The target is the DUF4913 domain-containing protein from Pseudoclavibacter terrae.

Target sequence: MRGRCCVTDWGEDEPELDAAFAPDPDDETSAEPEPRKTYYANLDEFVRLYLREAYARPINGRTRVWAAEWWKYPEAVIRLDALWRAWEHLRLEPRTGMSVWFRDHADHHMQVLMDPDGPFSAADPTSATNLATRGQRLPYDPPPTKLY

Starting minibinder sequence: SDELAALRYAAFILKNETENPKLAKFYGDIFFGFNTGEDAEKRIKEYLKNLPIPEEELEEAGKKLIKALRKALQ

This is the structural model for those sequences.
Amino acid sequence: MRGRCCVTDWGEDEPELDAAFAPDPDDETSAEPEPRKTYYANLDEFVRLYLREAYARPINGRTRVWAAEWWKYPEAVIRLDALWRAWEHLRLEPRTGMSVWFRDHADHHMQVLMDPDGPFSAADPTSATNLATRGQRLPYDPPPTKLY
Amino acid sequence: SDELAALRYAAFILKNETENPKLAKFYGDIFFGFNTGEDAEKRIKEYLKNLPIPEEELEEAGKKLIKALRKALQ
Repeated sequence: MRGRCCVTDWGEDEPELDAAFAPDPDDETSAEPEPRKTYYANLDEFVRLYLREAYARPINGRTRVWAAEWWKYPEAVIRLDALWRAWEHLRLEPRTGMSVWFRDHADHHMQVLMDPDGPFSAADPTSATNLATRGQRLPYDPPPTKLY
Repeated sequence: SDELAALRYAAFILKNETENPKLAKFYGDIFFGFNTGEDAEKRIKEYLKNLPIPEEELEEAGKKLIKALRKALQ
């Protein structure tokens, strides 16, 4: 297979990407609609649709722990909310935003959360709902939806 | 219980979504009140009897939260 040549065209010296994505004058949809203030509507949407995929790790209940019902753990809620809000800001920084998000926010908080002695230490480590094998997303059960 | 945990979570969400600083403090006091030990339910129950904010000043989601908390703590 001969597809290896494109690895080095990472656009290293900051190509004019904006020119390539500039709205075409004939593109009538480029001005609509107004962007939402946040990409995800709330913390639950961020956890469910982004984080559990983007930071998937094997969870064996011994060296890494997690709780599918993450919303039951107040420290986890606070840390995940901080992660989400950092993500919403940093995703708008095209050069280094996601690199900073992983290095400065996600890697730290997720290491703390997955620590067997951390905020999820009381989660049942033998429950299949709290485990994840290789290739699986992080465990997740939705919070009750009646108030959100 | 699972219901009280869900209502605690809802308080955190409302704290972060409201633009009104008085409401943000109110919802935050509920959320952090649940985190203060074994008597948290008793303290929250007492807090709900003596609301620091008139109930009519709450947003609809806040009114639903208070109603659900009162029911769950009975």

All structures and mutation effects here are computed predictions, not experimental measurements.

## Variant 1: R8H+F12R+E17Q

Problem: The starting design is the first reference. On its first helix, R8 hydrogen-bonds to the backbone of target K72 and lies against P74, F12 covers target V77, I78 and D81, and E17 grazes target N42. Is R8H+F12R+E17Q predicted to be a stronger binder?

Solution: No, it is predicted to be weaker, and has no reliable pose. Putting a charge against target V77 and I78 may be costly, but the three mutations cannot be separated.

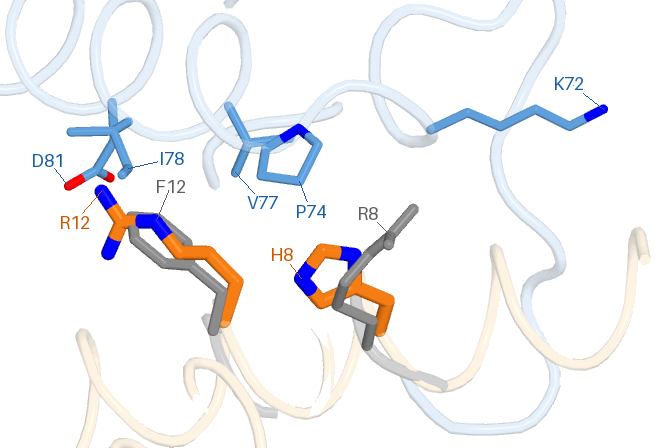
F12R and R8H, overlaid on the reference pose near target K72, P74, V77, I78 and D81, with old side chains gray, new ones orange and target residues blue. Here and below, any dashes link polar atoms that lie close in one sampled model; only those that persist from model to model count as bonds in the text.

## Variant 2: K64Q

Problem: Binder K64, on helix 4, makes no consistent target contact. Categorise the predicted effect of K64Q: affinity-enhancing, affinity-reducing or affinity-neutral.

Solution: Affinity-neutral in the model, so the reference stays. Q64 brushes target L147 and Y148, while binder A10 loses its packing against Y148.

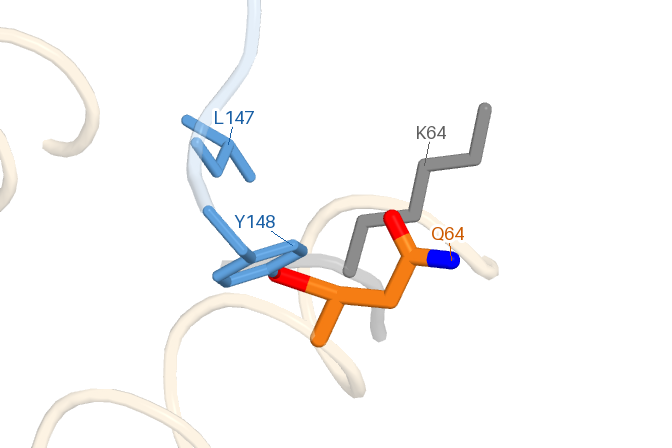
K64Q beside target L147 and Y148.

## Variant 3: A5V+A6G+R8I+F31L

Problem: Binder A5 and R8 meet target K72, and binder A6 touches target P144 and makes a backbone hydrogen bond to Y148. On binder helix 2, F31 rests on target P74 and I78. In the model, does A5V+A6G+R8I+F31L help or hurt?

Solution: It hurts predicted binding and leaves the pose uncertain. Glycine may loosen the helix and leucine may cover less than the ring it replaces, though neither is tested alone.

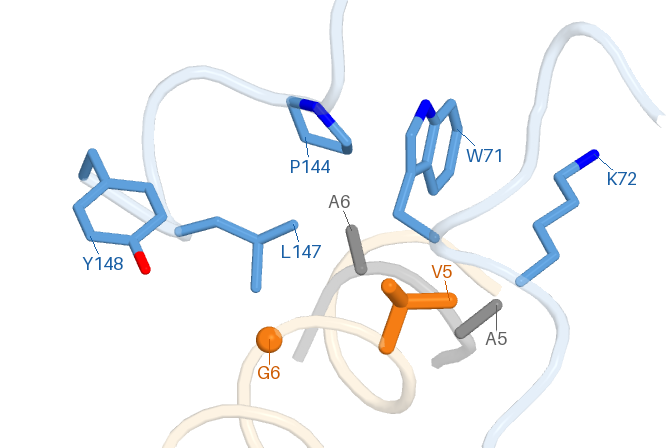
A5V and A6G near target W71, K72, P144, L147 and Y148.

## Variant 4: R8A+Y9R+F31N

Problem: Binder Y9, on helix 1, nestles among target W70, W71, V77 and P143, while binder R8 and F31 both touch target P74. Is predicted binding preserved in R8A+Y9R+F31N?

Solution: No, it is predicted to fall, and no dependable pose emerges. Two aromatic rings give way to polar groups facing a largely nonpolar surface, a plausible cause.

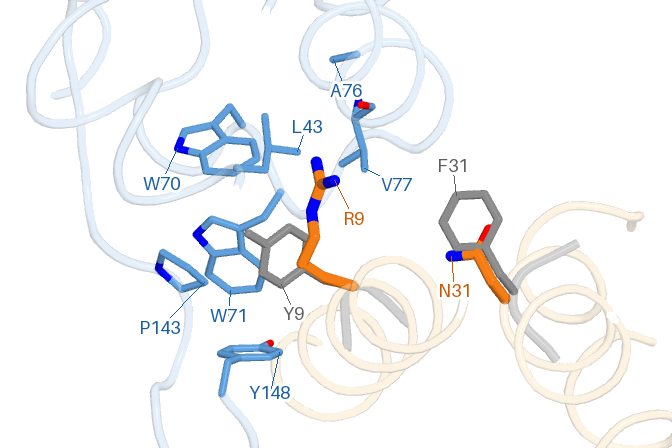
Y9R and F31N, overlaid on the reference pose near target W70, W71, V77 and P143.

## Variant 5: L23F

Problem: Binder L23, on helix 2, has no regular partner on the target. Does L23F cost us anything in predicted binding?

Solution: No cost; predicted binding holds, and the reference is unchanged. The new ring finds no lasting contact either, which probably explains the result.

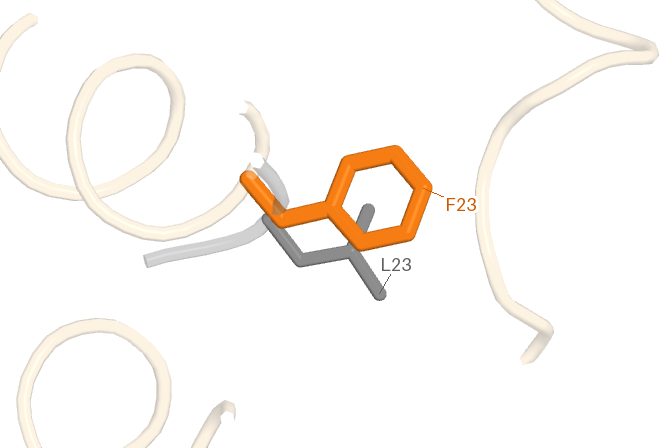
L23F, with no target residue near enough to draw.

## Variant 6: R8L+Y9W+N16I

Problem: Along binder helix 1, R8 contacts target K72 and P74, Y9 sits against target W70 and W71, and N16 hydrogen-bonds to target D81. If R8L+Y9W+N16I were made, would predicted binding suffer?

Solution: Yes, it is expected to suffer. The model cannot place this variant reliably. Leucine and isoleucine cannot form side-chain hydrogen bonds, but the joint result is no verdict on any one mutation.

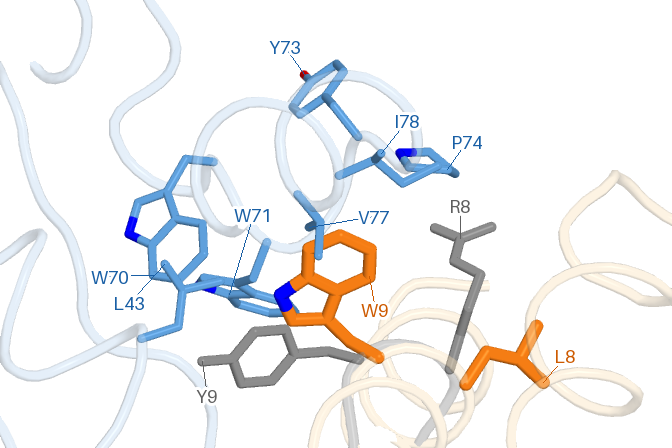
Y9W and R8L, overlaid on the reference pose near target W70, W71, P74 and V77.

## Variant 7: L14I

Problem: Binder L14 lies on helix 1 without steadily touching the target. Is L14I predicted to be a stronger binder?

Solution: No, it is predicted to bind about as well, and is not adopted. The pose is uncertain, but a conservative swap away from the main contacts plausibly matters little.

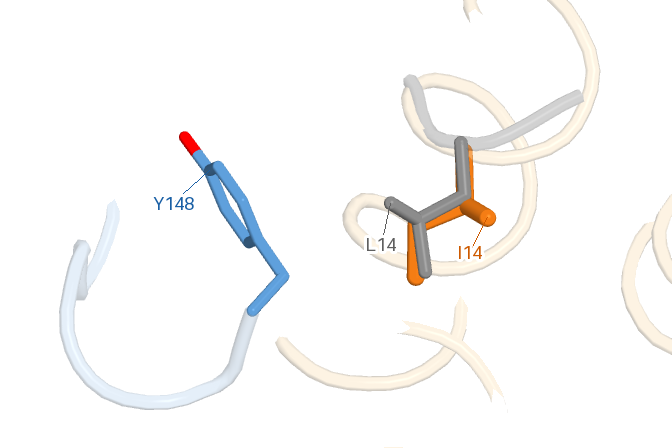
L14I near target Y148.

## Variant 8: R8M+Y9F+F12H+L69I

Problem: Binder R8, Y9 and F12 together span target residues from W70 to D81, while binder L69, on helix 4, has no stable contact. Categorise the predicted effect of R8M+Y9F+F12H+L69I: affinity-enhancing, affinity-reducing or affinity-neutral.

Solution: Affinity-reducing by prediction, with no trustworthy pose. The smaller, more polar histidine may suit target V77 and I78 poorly, although any of the four mutations could contribute.

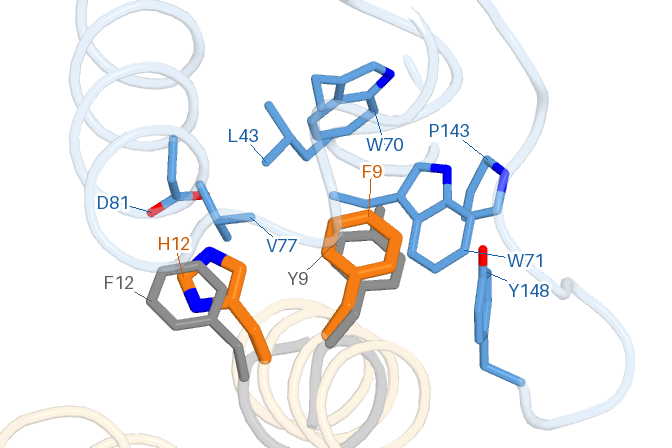
Y9F and F12H near target W70, W71, V77, D81 and P143.

## Variant 9: L65V

Problem: Binder L65, on helix 4, only skims target L147. Does L65V help or hurt predicted binding?

Solution: Neither, in the model, and the reference stands. V65 now rests against target Y148, so an added contact need not bring a gain.

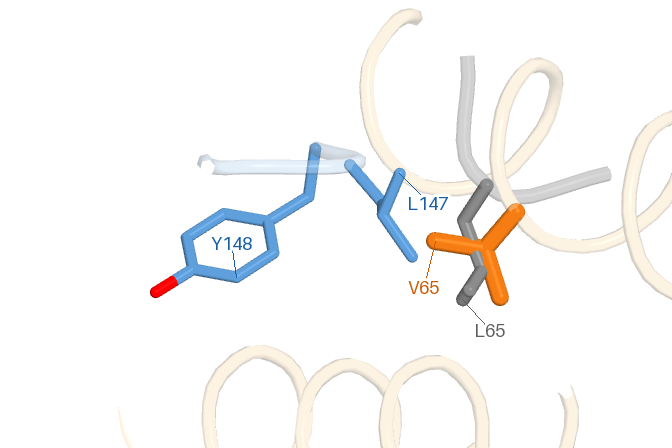
L65V beside target L147 and Y148.

## Variant 10: N16H

Problem: Binder N16 forms a hydrogen bond with target D81. Is predicted binding preserved in N16H?

Solution: Yes, predicted binding is essentially preserved, though the pose is unresolved and the reference keeps N16. Histidine may serve as another polar partner, or the original bond may contribute little.

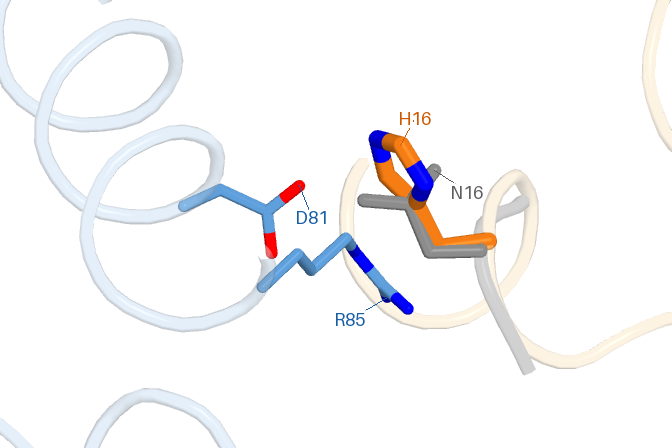
N16H near target D81 and R85.

## Variant 11: F12Y

Problem: The ring of binder F12 lies across target V77, I78 and D81. Does F12Y cost us anything in predicted binding?

Solution: Yes, predicted binding drops, and the placement becomes unreliable. The only addition is a hydroxyl, which suggests that this site accommodates a polar group at the ring's tip poorly.

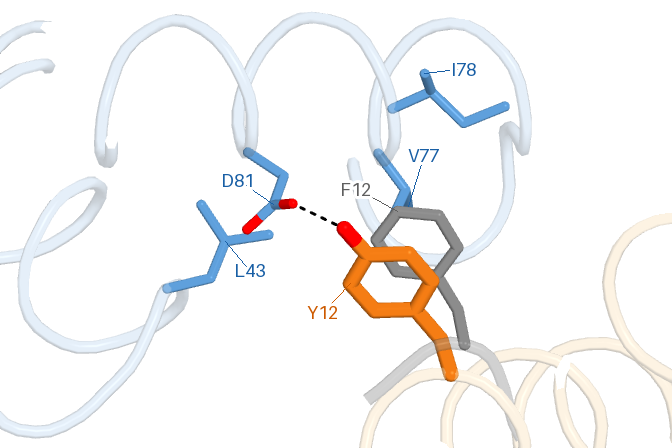
F12Y among target L43, V77, I78 and D81.

## Variant 12: D2A+L7Q+F32Y+N35S

Problem: Binder D2 forms a salt bridge with target K72 but lies near the like-charged E69. Binder L7 leans on target L147, F32 grazes target I78, and N35 meets target P74. If D2A+L7Q+F32Y+N35S were made, would predicted binding suffer?

Solution: Yes, it suffers in the model, which settles on no clear pose. Removing the salt bridge and making position 7 polar are both possible causes.

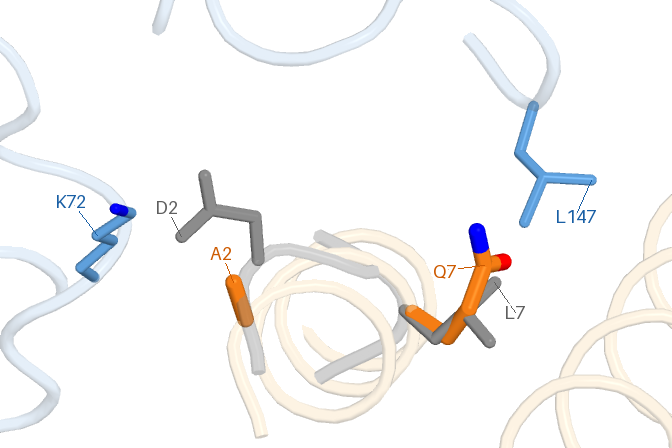
D2A and L7Q, overlaid on the reference pose near target K72 and L147.

## Variant 13: Y9W+I13V+F32L

Problem: Binder Y9 contacts target W70, W71, V77 and P143. Binder I13 rests on target L43, and binder F32 just reaches target I78. Is Y9W+I13V+F32L predicted to be a stronger binder?

Solution: Yes, it is predicted to be stronger and becomes the reference. The pose shifts: W9 keeps the tyrosine's partners and adds target P144, V13 moves to target L147, and L32 still grazes target I78. Binder F12 trades target I78 for L43, and binder F31 gains target V77. Binder D2 moves clear of target E69 and stops packing against K72, though the salt bridge remains.

The larger indole may fill the tryptophan- and proline-lined site better. However, Y9W also appears in variant 6, so its companions seem to matter.

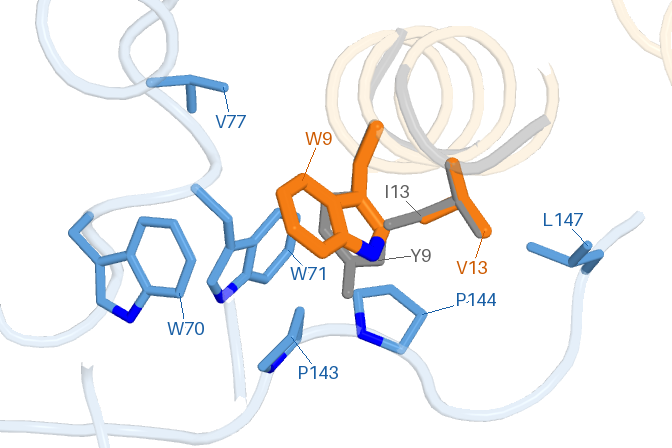
Y9W and I13V, with the old binder overlaid on the new pose near target W70, W71, V77, P143, P144 and L147.

## Variant 14: D2E+K22E+T36S

Problem: In the new reference, binder D2 pairs with target K72. Binder K22 on helix 2 and T36 in a loop lack steady target contacts. Categorise the predicted effect of D2E+K22E+T36S: affinity-enhancing, affinity-reducing or affinity-neutral.

Solution: Strongly affinity-reducing in the model, with no reliable pose. The contacts do not explain so large a loss.

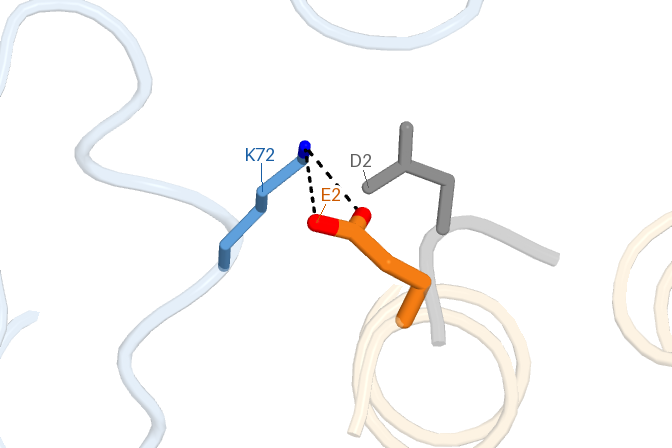
D2E beside target K72.

## Variant 15: F12L

Problem: Binder F12 now sits against target L43, V77 and D81. Does F12L help or hurt predicted binding?

Solution: It hurts predicted binding badly and leaves the pose in doubt. Leucine is still hydrophobic, so the site probably needs the reach and flat face of an aromatic ring.

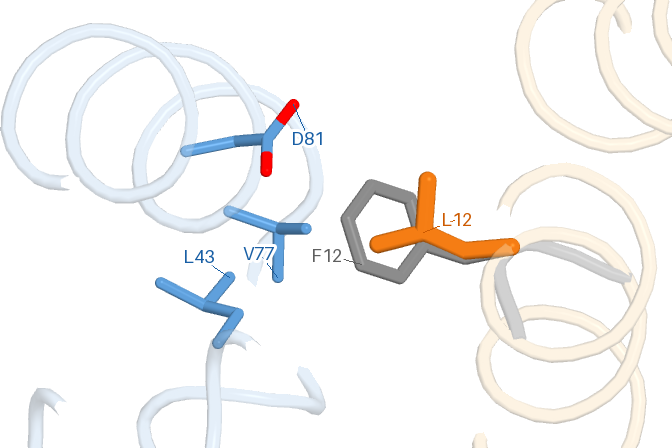
F12L, overlaid on the reference pose near target L43, V77 and D81.

## Variant 16: L7I+R8M+F12W+F34L

Problem: Binder R8 hydrogen-bonds to the backbone of target K72 and touches P74, while binder F12 covers target L43, V77 and D81. Binder L7 and F34 have no consistent target partners here. Is predicted binding preserved in L7I+R8M+F12W+F34L?

Solution: Preserved and improved, by prediction, so all four mutations enter the reference. In a shifted pose, W12 covers target V77, I78 and D81, and M8 lies along target K72 and P74. Binder I7 brushes target L147, while L34 stays off the interface. Target Y148 gains packing and a hydrogen bond from binder W9, takes over from target L147 as the partner of binder V13, and loses binder K64.

Tryptophan plausibly supplies a broad ring without tyrosine's hydroxyl, though no mutation is isolated. The arginine's hydrogen bond appears dispensable in this setting.

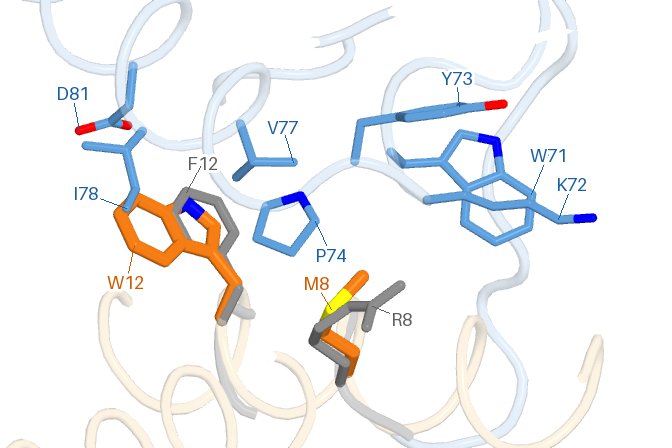
F12W and R8M against target K72, P74, V77, I78 and D81.

## Variant 17: I7A+L14Y+E17D

Problem: Binder I7 lightly touches target L147, binder L14 now rests on target Y148, and binder E17 has no stable contact. Does I7A+L14Y+E17D cost us anything in predicted binding?

Solution: Yes, much of the predicted binding is lost, along with any clear pose. Tyrosine may crowd target Y148, and aspartate favors helices less than glutamate does, but both explanations are tentative.

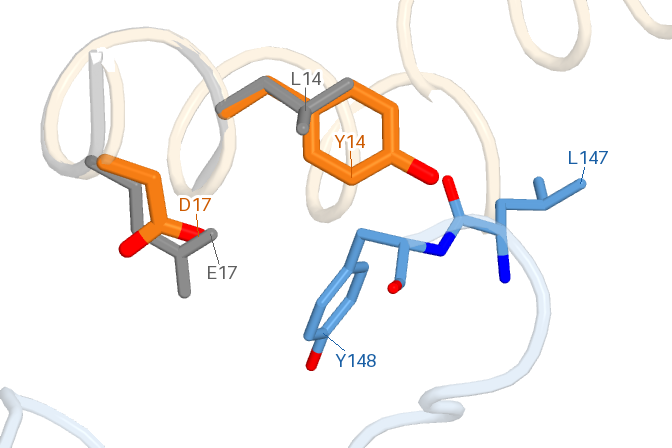
L14Y and E17D, overlaid on the reference pose near target L147 and Y148.

## Variant 18: N35A

Problem: Binder N35, on helix 2, lies against target P74. If N35A were made, would predicted binding suffer?

Solution: No, it is actually expected to improve, and this variant becomes the reference. A35 keeps the contact with target P74, and binder W9 gains target L43. This mutation is isolated, and a likely reason is that a small, helix-favoring methyl group suits the nonpolar proline ring better than an amide does.

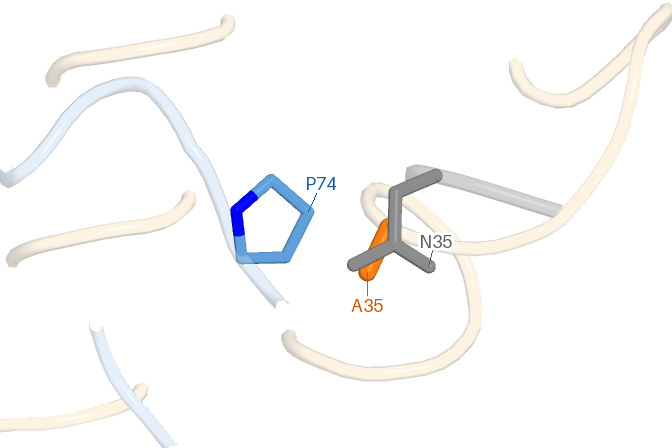
N35A beside target P74.

## Variant 19: W9Y+W12F+N16E+T36S

Problem: Binder W9 contacts target L43, W70, W71, V77, P143, P144 and Y148, and binder W12 covers target V77, I78 and D81. Binder N16 now hydrogen-bonds to target R85, while binder T36 has no steady partner. Is W9Y+W12F+N16E+T36S predicted to be a stronger binder?

Solution: No, it is predicted to be far weaker and is set aside. Y9 lacks the contacts with target L43 and P144 and the hydrogen bond to Y148. F12 keeps the same partners, and S36 gains none. E16 forms a salt bridge with target R85 but presses against the like-charged D81. Binder F31 and A68 also lose target V77 and L147, respectively. Smaller rings and charge repulsion may both contribute.

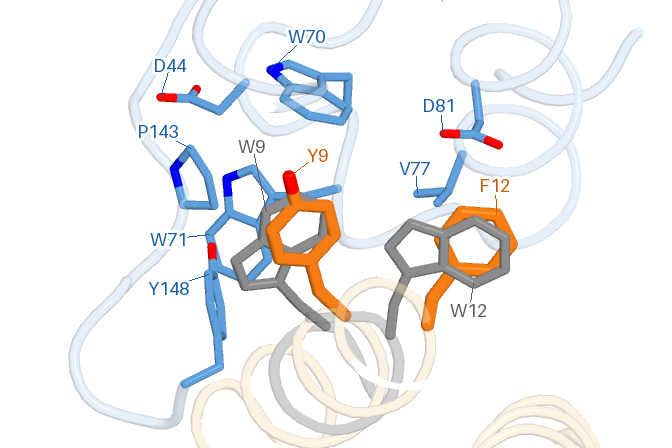
W9Y and W12F near target W70, W71, V77, D81, P143 and Y148.

## What the target wants

The best design is variant 18, predicted to bind far better than the start. It carries L7I+R8M+Y9W+F12W+I13V+F32L+F34L+N35A.

Final sequence: SDELAAIMWAAWVLKNETENPKLAKFYGDIFLGLATGEDAEKRIKEYLKNLPIPEEELEEAGKKLIKALRKALQ

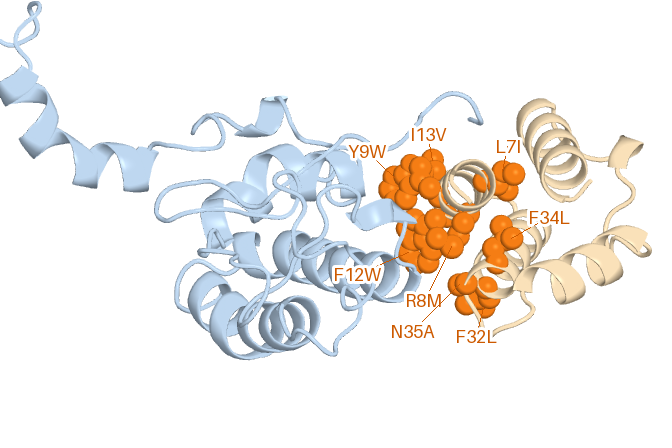
The whole final complex, with the target pale blue, the binder pale orange and side chains that differ from the start as orange spheres.

The predictions favor a mostly nonpolar face on binder helix 1, built around two large aromatics. W9 fills the site lined by target L43, W70, W71, V77, P143 and P144 and hydrogen-bonds to Y148, while W12 covers target V77, I78 and D81. Both arrive with other mutations, so their individual benefits are inferred.

Around target P74, the predictions favor nonpolar binder residues: M8, F31 and a small A35. Binder A10, V13, L14, K64 and A68 hold the target loop at L147 and Y148. At the edges, the modelled interface uses polar partners, binder D2 for target K72 and binder N16 for target R85.

The predictions most clearly disfavor leucine or tyrosine at binder position 12. Combined mutations also caution against arginine at binder positions 9 and 12, a bulky ring at 14, and an acidic side chain beside target D81.